Fitting a minibinder to a DUF192 protein

The starting design is a 72-residue minibinder that lays two helices and an N-terminal loop against its target, a DUF192 domain-containing protein from Salibacterium salarium. The structures and the verdicts here all come from prediction, with nothing measured in a laboratory.

Target: MKIRKHDGVYISEKIEWGRTIWTRARGLIGKNLDSDAAFILSPCNQIHTWFMKEEIDCVFLNKDNEIVYILSNCPPWRASKKIKNATCVVELPSGKVDEMNIQIGESLFIES

Starting design: GEEDDDFLEDENETKERGMQFMLNAFEKLAKKSKSGKIKKAYEKLKAARGQSIDAFQKVLEEALDVVEEEED

Folding the sequences together gives this model.
């Protein structure tokens, strides 16, 4: 599965999902995201970077996959506030948001 | 206050919550598992709870490797 912007630019070509308590807890602990990778938490409106080794970017999506909130270069050992309208969080390598000019209000497309 | 714009708590507070969260999640996994290796990994993680965060994290990563190997 891949993540694409509306203009056809791919953000990620390698997706992993955290949908259960265990898969979310396991998540990215002890791992690094490759430059083309993403980890998607769903359902989710709040993130934690517990046990992370590096910074990550977090993109919060509503039910229509529109970006409603962004945490850029989120350091390890942080917990975000709850984002009322978010139903999903896309975790990306640190700096990806700036590199790809990802902005609040855009839609992301998650494709097979 | 504790409620800045992006984050709820400082690094030290979240470390305690993170260790307890992972210990609780692993406990549930170990209770459901038939694997003696997974149960032993949980006991090692539990014993590490009273140690430094670095020591706990090392044990946690080893325990996650055990789970991955047993689920293959």
């Amino acid at each position: 599965m891949k993540i694409r912007k509306h203009d056809g630019v791919y953000i990620s070509e390698k997706i992993e999902w955290g949908r259960t308590i265990w898969t979310r807890a396991r998540g990215l602990i002890g791992k690094n995201l490759d430059s083309d990778a993403a980890f998607i938490l769903s359902p989710c409106n709040q993130i934690h970077t517990w046990f992370m080794k590096e910074e990550i970017d977090c993109v919060f999506l509503n039910k229509d996959n529109e970006i409603v909130y962004i945490l850029s270069n989120c350091p390890p050992w942080r917990a975000s506030k709850k984002i009322k309208n978010a139903t999903c969080v896309v975790e990306l390598p640190s700096g990806k948001v700036d590199e790809m000019n990802i902005q609040i209000g855009e839609s992301l497309f998650i494709e097979s | 206050g504790e409620e800045d714009d992006d984050f709820l708590e400082d690094e030290n507070e979240t470390k305690e919550r993170g260790m307890q969260f992972m210990l609780n999640a692993f406990e549930k996994l170990a209770k459901k598992s038939k694997s003696g290796k997974i149960k032993k990994a949980y006991e090692k993680l539990k014993a590490a709870r009273g140690q430094s965060i670095d020591a706990f994290q090392k044990v946690l990563e080893e325990a996650l490797d055990v789970v991955e190997e047993e689920e293959d």

The binder's helices 1 and 3 cover target W22, I29, W50, F51 and W77, with salt bridges to target R26 and K53. Its loop forms backbone hydrogen bonds with target A79 and K81. This design is the current lead as we begin.

Problem: Binder Q57, in helix 3, rests on target F51 and hydrogen-bonds to its backbone. What does Q57N do?

Solution: It ranks worse and is dropped. The complex cannot be modelled with confidence, so we can only guess that the shorter amide falls short of that backbone.

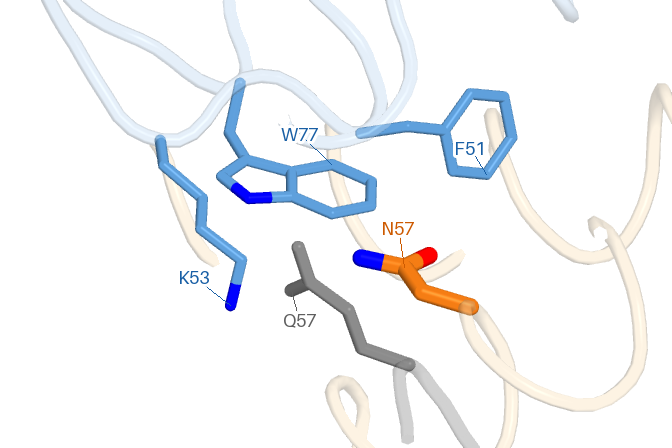
Q57N near target F51, K53 and W77, with the old side chain gray, the new one orange and target residues blue. Throughout, dashed lines are the polar contacts of just the one model drawn; the description keeps to bonds found in a majority of the models.

Problem: Binder L60, in helix 3, lies against target I29 and F51. How does L60K fare?

Solution: The calculation disfavors it, and the current lead stays. No reliable placement emerges, but a charge probably suits these hydrophobic neighbors poorly.

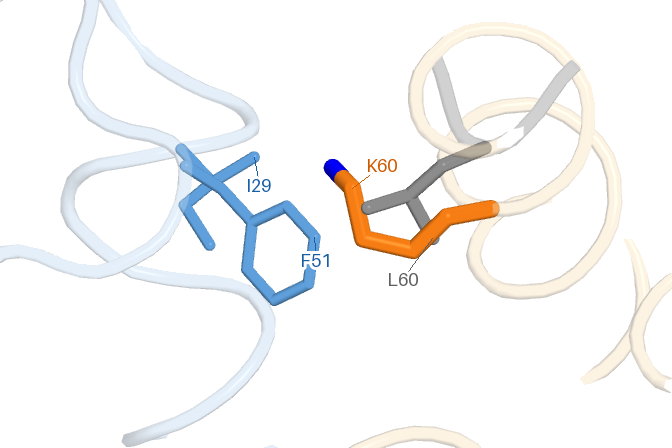
L60K beside target I29 and F51.

Problem: Binder E68, late in helix 3, forms a salt bridge with target R26. What follows from E68D?

Solution: It ranks better and becomes the current lead. Aspartate keeps the same bridge, so the contacts do not explain the gain, though a shorter side chain may have less freedom to lose on pairing.

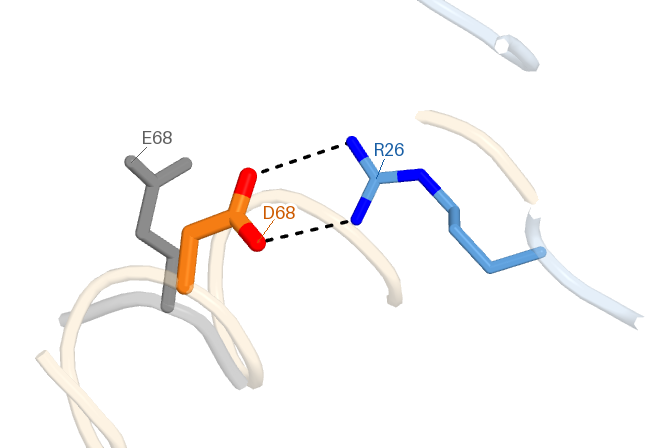
E68D with target R26.

Problem: Binder E2, in the loop, has no lasting target contact, while T14, in helix 1, touches target W50 and W77 and hydrogen-bonds to W50. What happens with E2P and T14S together?

Solution: The pair is favored, and both edits are kept. P2 meets target N73, C74 and P75. S14 retains a hydrogen bond to target W50 and adds one to the target W77 backbone, while binder E9 now bonds to target W50 and touches A79. Either the proline's packing or the richer polar network could be responsible.

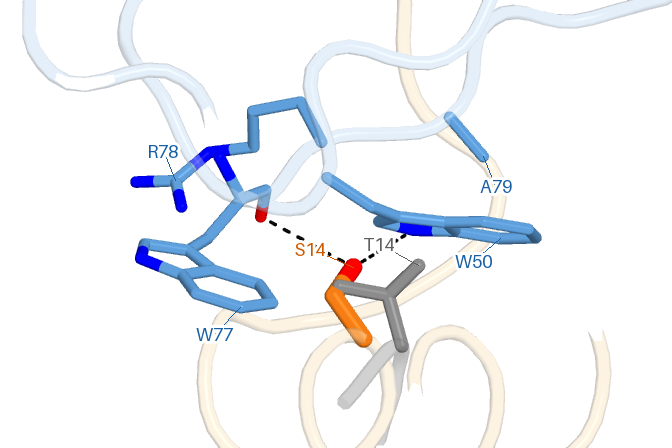
T14S among target W50, W77, R78 and A79.

Problem: Binder E71, at the end of helix 3, makes no consistent contact with the target. How does E71L compare?

Solution: It ranks better and joins the current lead. The leucine only grazes target W22, but binder M22, L60 and E61 pick up contacts with target A25, I29 and G30, respectively. The benefit may come indirectly, from how the helices settle.

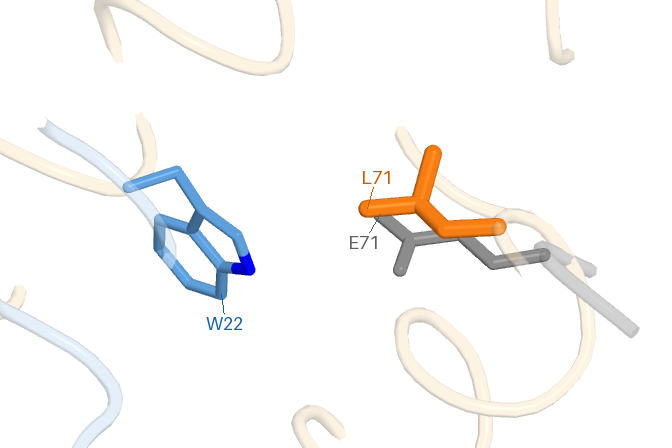
E71L near target W22.

Problem: Binder F21, in helix 1, sits against target A25, H48 and W50. What does F21I bring?

Solution: It ranks far worse and is discarded. Isoleucine reaches only target W50, and binder D5 and I53 lose contacts with target K81 and F51. The broad aromatic ring seems to span a space that a smaller, branched side chain cannot.

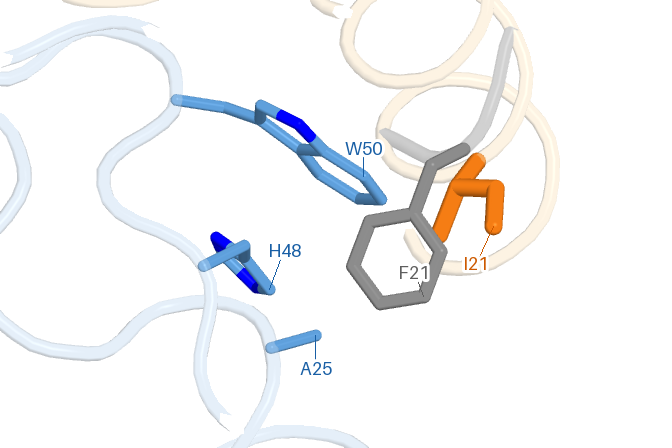
F21I with target A25, H48 and W50.

Problem: Binder D5, in the loop, has a backbone hydrogen bond with target K81, and L64, in helix 3, contacts target W22, R26 and I29. What comes of D5E with L64A?

Solution: This step is disfavored, and neither edit is kept. E5 preserves the bond, but A64 no longer reaches target I29, and binder A25 leaves target W22. New contacts from binder D65 to target R26, and from binder D68 and L71 to target W22, evidently do not compensate. Lost hydrophobic bulk is a plausible cause, though the edits are not tested separately.

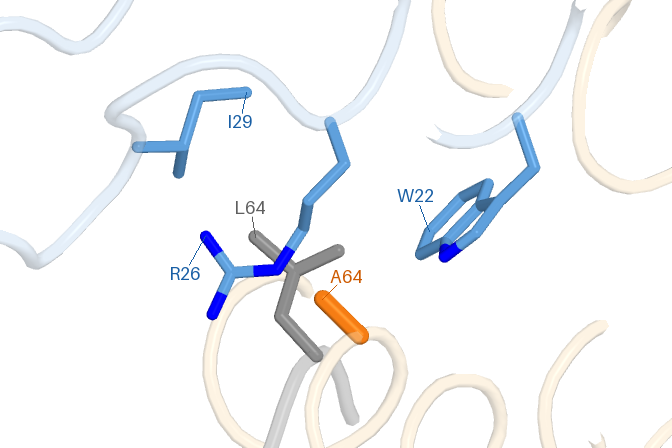
L64A beside target W22, R26 and I29.

Problem: Binder E11, in helix 1, leans on target W77. What is the effect of E11V?

Solution: The ranking hardly moves, so E11 stays. Valine just brushes target W77 and R78, suggesting that the glutamate's contact contributes little.

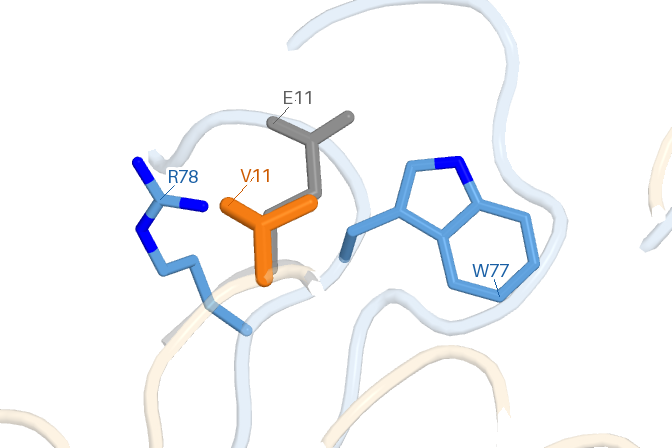
E11V near target W77 and R78.

Problem: Binder Q57 still hydrogen-bonds to the backbone of target F51. Where does Q57D leave the design?

Solution: It ranks worse and is set aside. Aspartate touches target F51 and gains a salt bridge with K53, but the backbone bond goes, as do the contacts of binder L60 and E61 with target I29 and G30. Together with Q57N, this suggests that the site needs glutamine's combination of reach and a hydrogen-bonding amide.

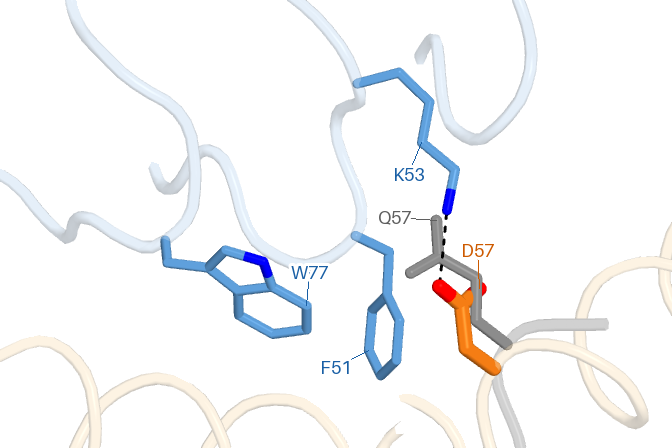
Q57D with target F51, K53 and W77.

Problem: The link from binder D5 to target K81 is a backbone hydrogen bond. What about D5Q?

Solution: The calculation is indifferent, and D5 remains. Glutamine has no persistent target contact, so that bond appears dispensable.

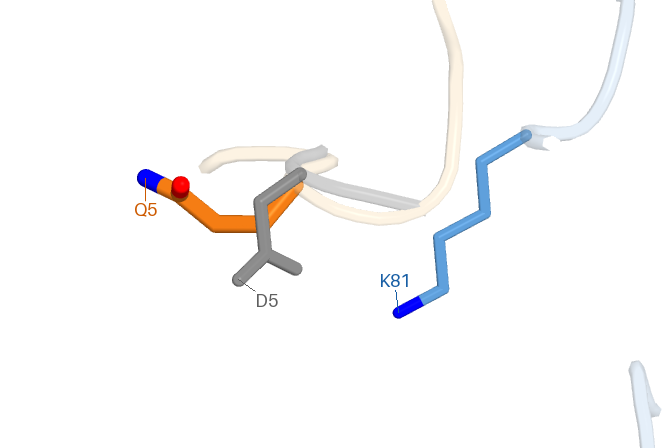
D5Q near target K81.

Problem: Back at binder E11, which lies on target W77, how does E11I do?

Solution: It comes out about level and is not adopted. Isoleucine contacts target R78 instead. Binder S14 gains a backbone hydrogen bond with target W50, while binder E9 and E61 lose touch with target A79 and G30. As with valine, a hydrophobic side chain offers no apparent advantage here.

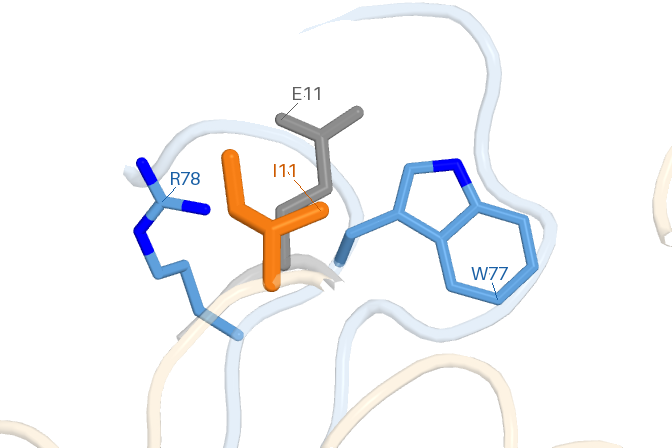
E11I beside target W77 and R78.

Problem: Binder D6, in the loop, hydrogen-bonds to target Y69, touches target L71 and pairs backbones with target K81. What does D6M change?

Solution: The ranking is essentially unchanged, and D6 stays. Methionine rests against target Y69 and keeps the backbone pairing, which may matter more than the side chain.

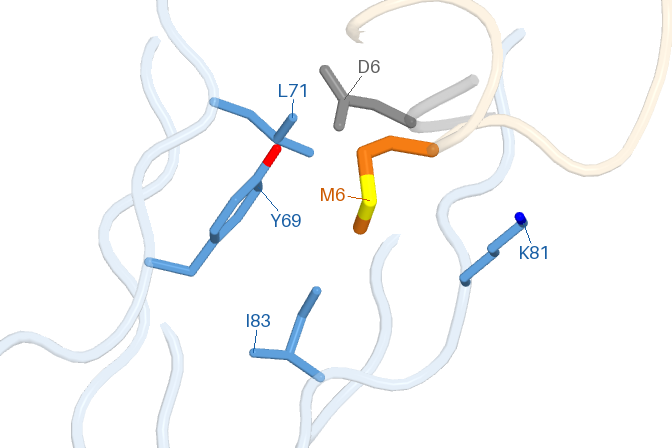
D6M among target Y69, L71, K81 and I83.

Problem: Binder S14 hydrogen-bonds to target W50 and to the backbone of target W77. How does S14I rank?

Solution: It ranks worse, so serine stays. Isoleucine touches both tryptophans but makes neither bond. Binder E9 also loses its bond to target W50, and binder L8 comes away from target S80 and K81. A small side chain with a hydroxyl, which serine and threonine both offer, probably fits best.

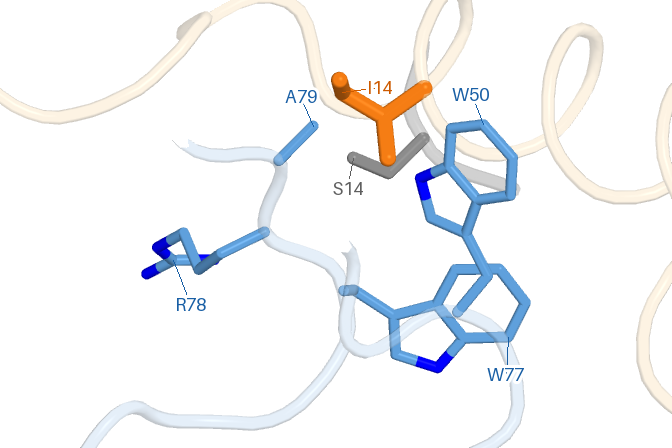
S14I with target W50, W77, R78 and A79.

Problem: Binder L8, in the loop, pairs backbones with target A79 and contacts target S80 and K81. What results from L8V?

Solution: The calculation favors it, and it enters the current lead. Valine keeps those contacts and also packs against target A79, although binder D5 loses its bond to target K81. Beta-branched residues prefer extended backbones, which may suit this strand-like pairing.

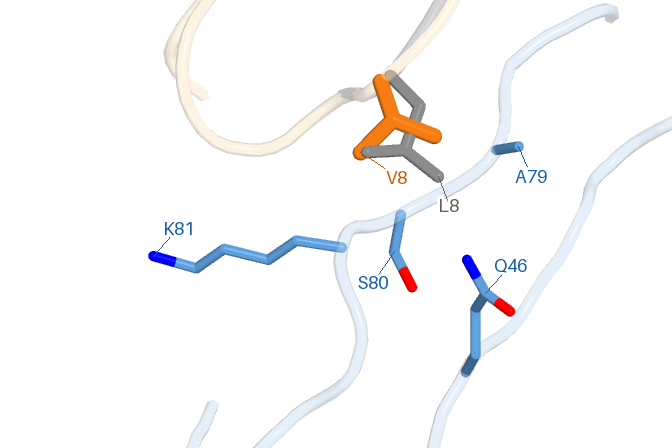
L8V near target Q46, A79, S80 and K81.

Problem: Binder S33, in the loop after helix 1, has no regular contact with the target. What does S33L do?

Solution: It ranks about the same and is left out. Leucine finds no partner either, and binder M22 loses contact with target W22 and A25 at no evident cost.

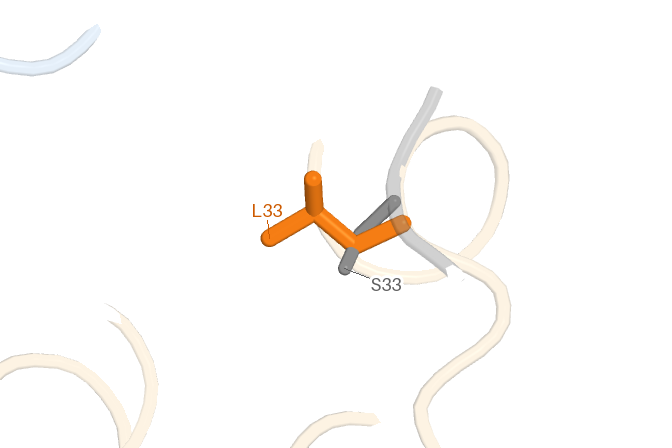
S33L, with no target residue close enough to draw.

Problem: Its neighbor, binder K34, also stays clear of the target. How does K34G fare?

Solution: There is no real change, and K34 is retained. Glycine is equally uninvolved, so the interface presumably depends little on this side chain.

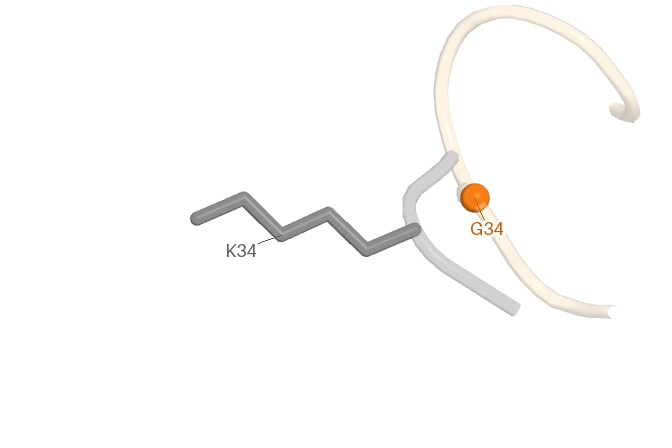
K34G, with no target residue within drawing range.

Problem: Binder L60 contacts target I29 and F51 in the current lead too. What does L60K do in this setting?

Solution: It is strongly disfavored, and leucine stays. Lysine is modelled against the same residues, but binder M19 leaves target F51, and binder M22 leaves target W22 and I29. Binder S14 gains a backbone bond with target W50, to little avail. A charge here likely disrupts the surrounding hydrophobic cluster.

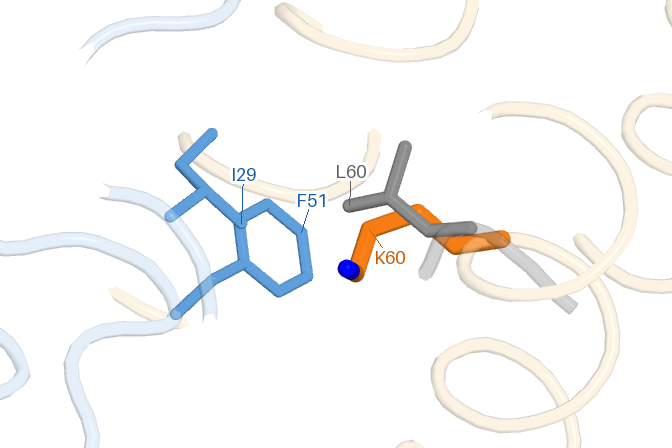
L60K against target I29 and F51.

Problem: Binder D72, the C-terminal residue, has no stable target contact. What follows from D72Q?

Solution: It ranks about even and is not kept. Glutamine also makes no lasting contact, so this charge seems unimportant.

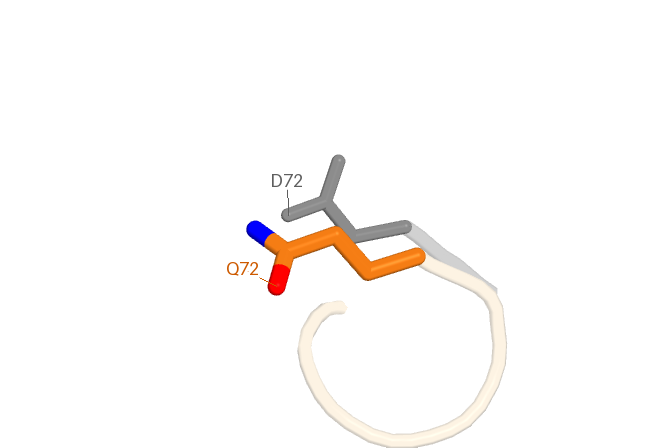
D72Q, with no target residue near enough to show.

The best design overall carries E2P, L8V, T14S, E68D and E71L. It ranks far better than the start, and its interface is predicted with confidence.

Final design: GPEDDDFVEDENESKERGMQFMLNAFEKLAKKSKSGKIKKAYEKLKAARGQSIDAFQKVLEEALDVVDEELD

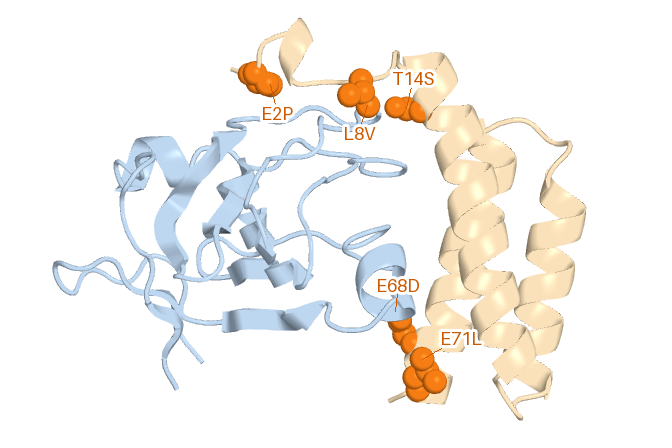
The final complex, with the target pale blue, the binder pale orange and side chains that differ from the start as orange spheres.

For this target, the predictions favor a hydrophobic center: an aromatic ring at binder position 21 against target A25 and W50, leucine at 60 against target I29 and F51, and probably a large nonpolar residue at 64 near target W22. Around it they favor specific polar contacts, with glutamine at 57 for the target F51 backbone, a small hydroxyl residue at 14 between target W50 and W77, and aspartate at 68 for target R26. Valine suits position 8, where the loop pairs with target A79. Leucine at 71 helps, perhaps indirectly, and proline at 2 is supported only alongside serine at 14.

The predictions argue against lysine at binder position 60, isoleucine at 21 or 14, and a shorter side chain at 57, even one that adds a salt bridge. Binder positions 5, 6, 11, 33, 34 and 72 tolerate the single edits tried but gain nothing from them.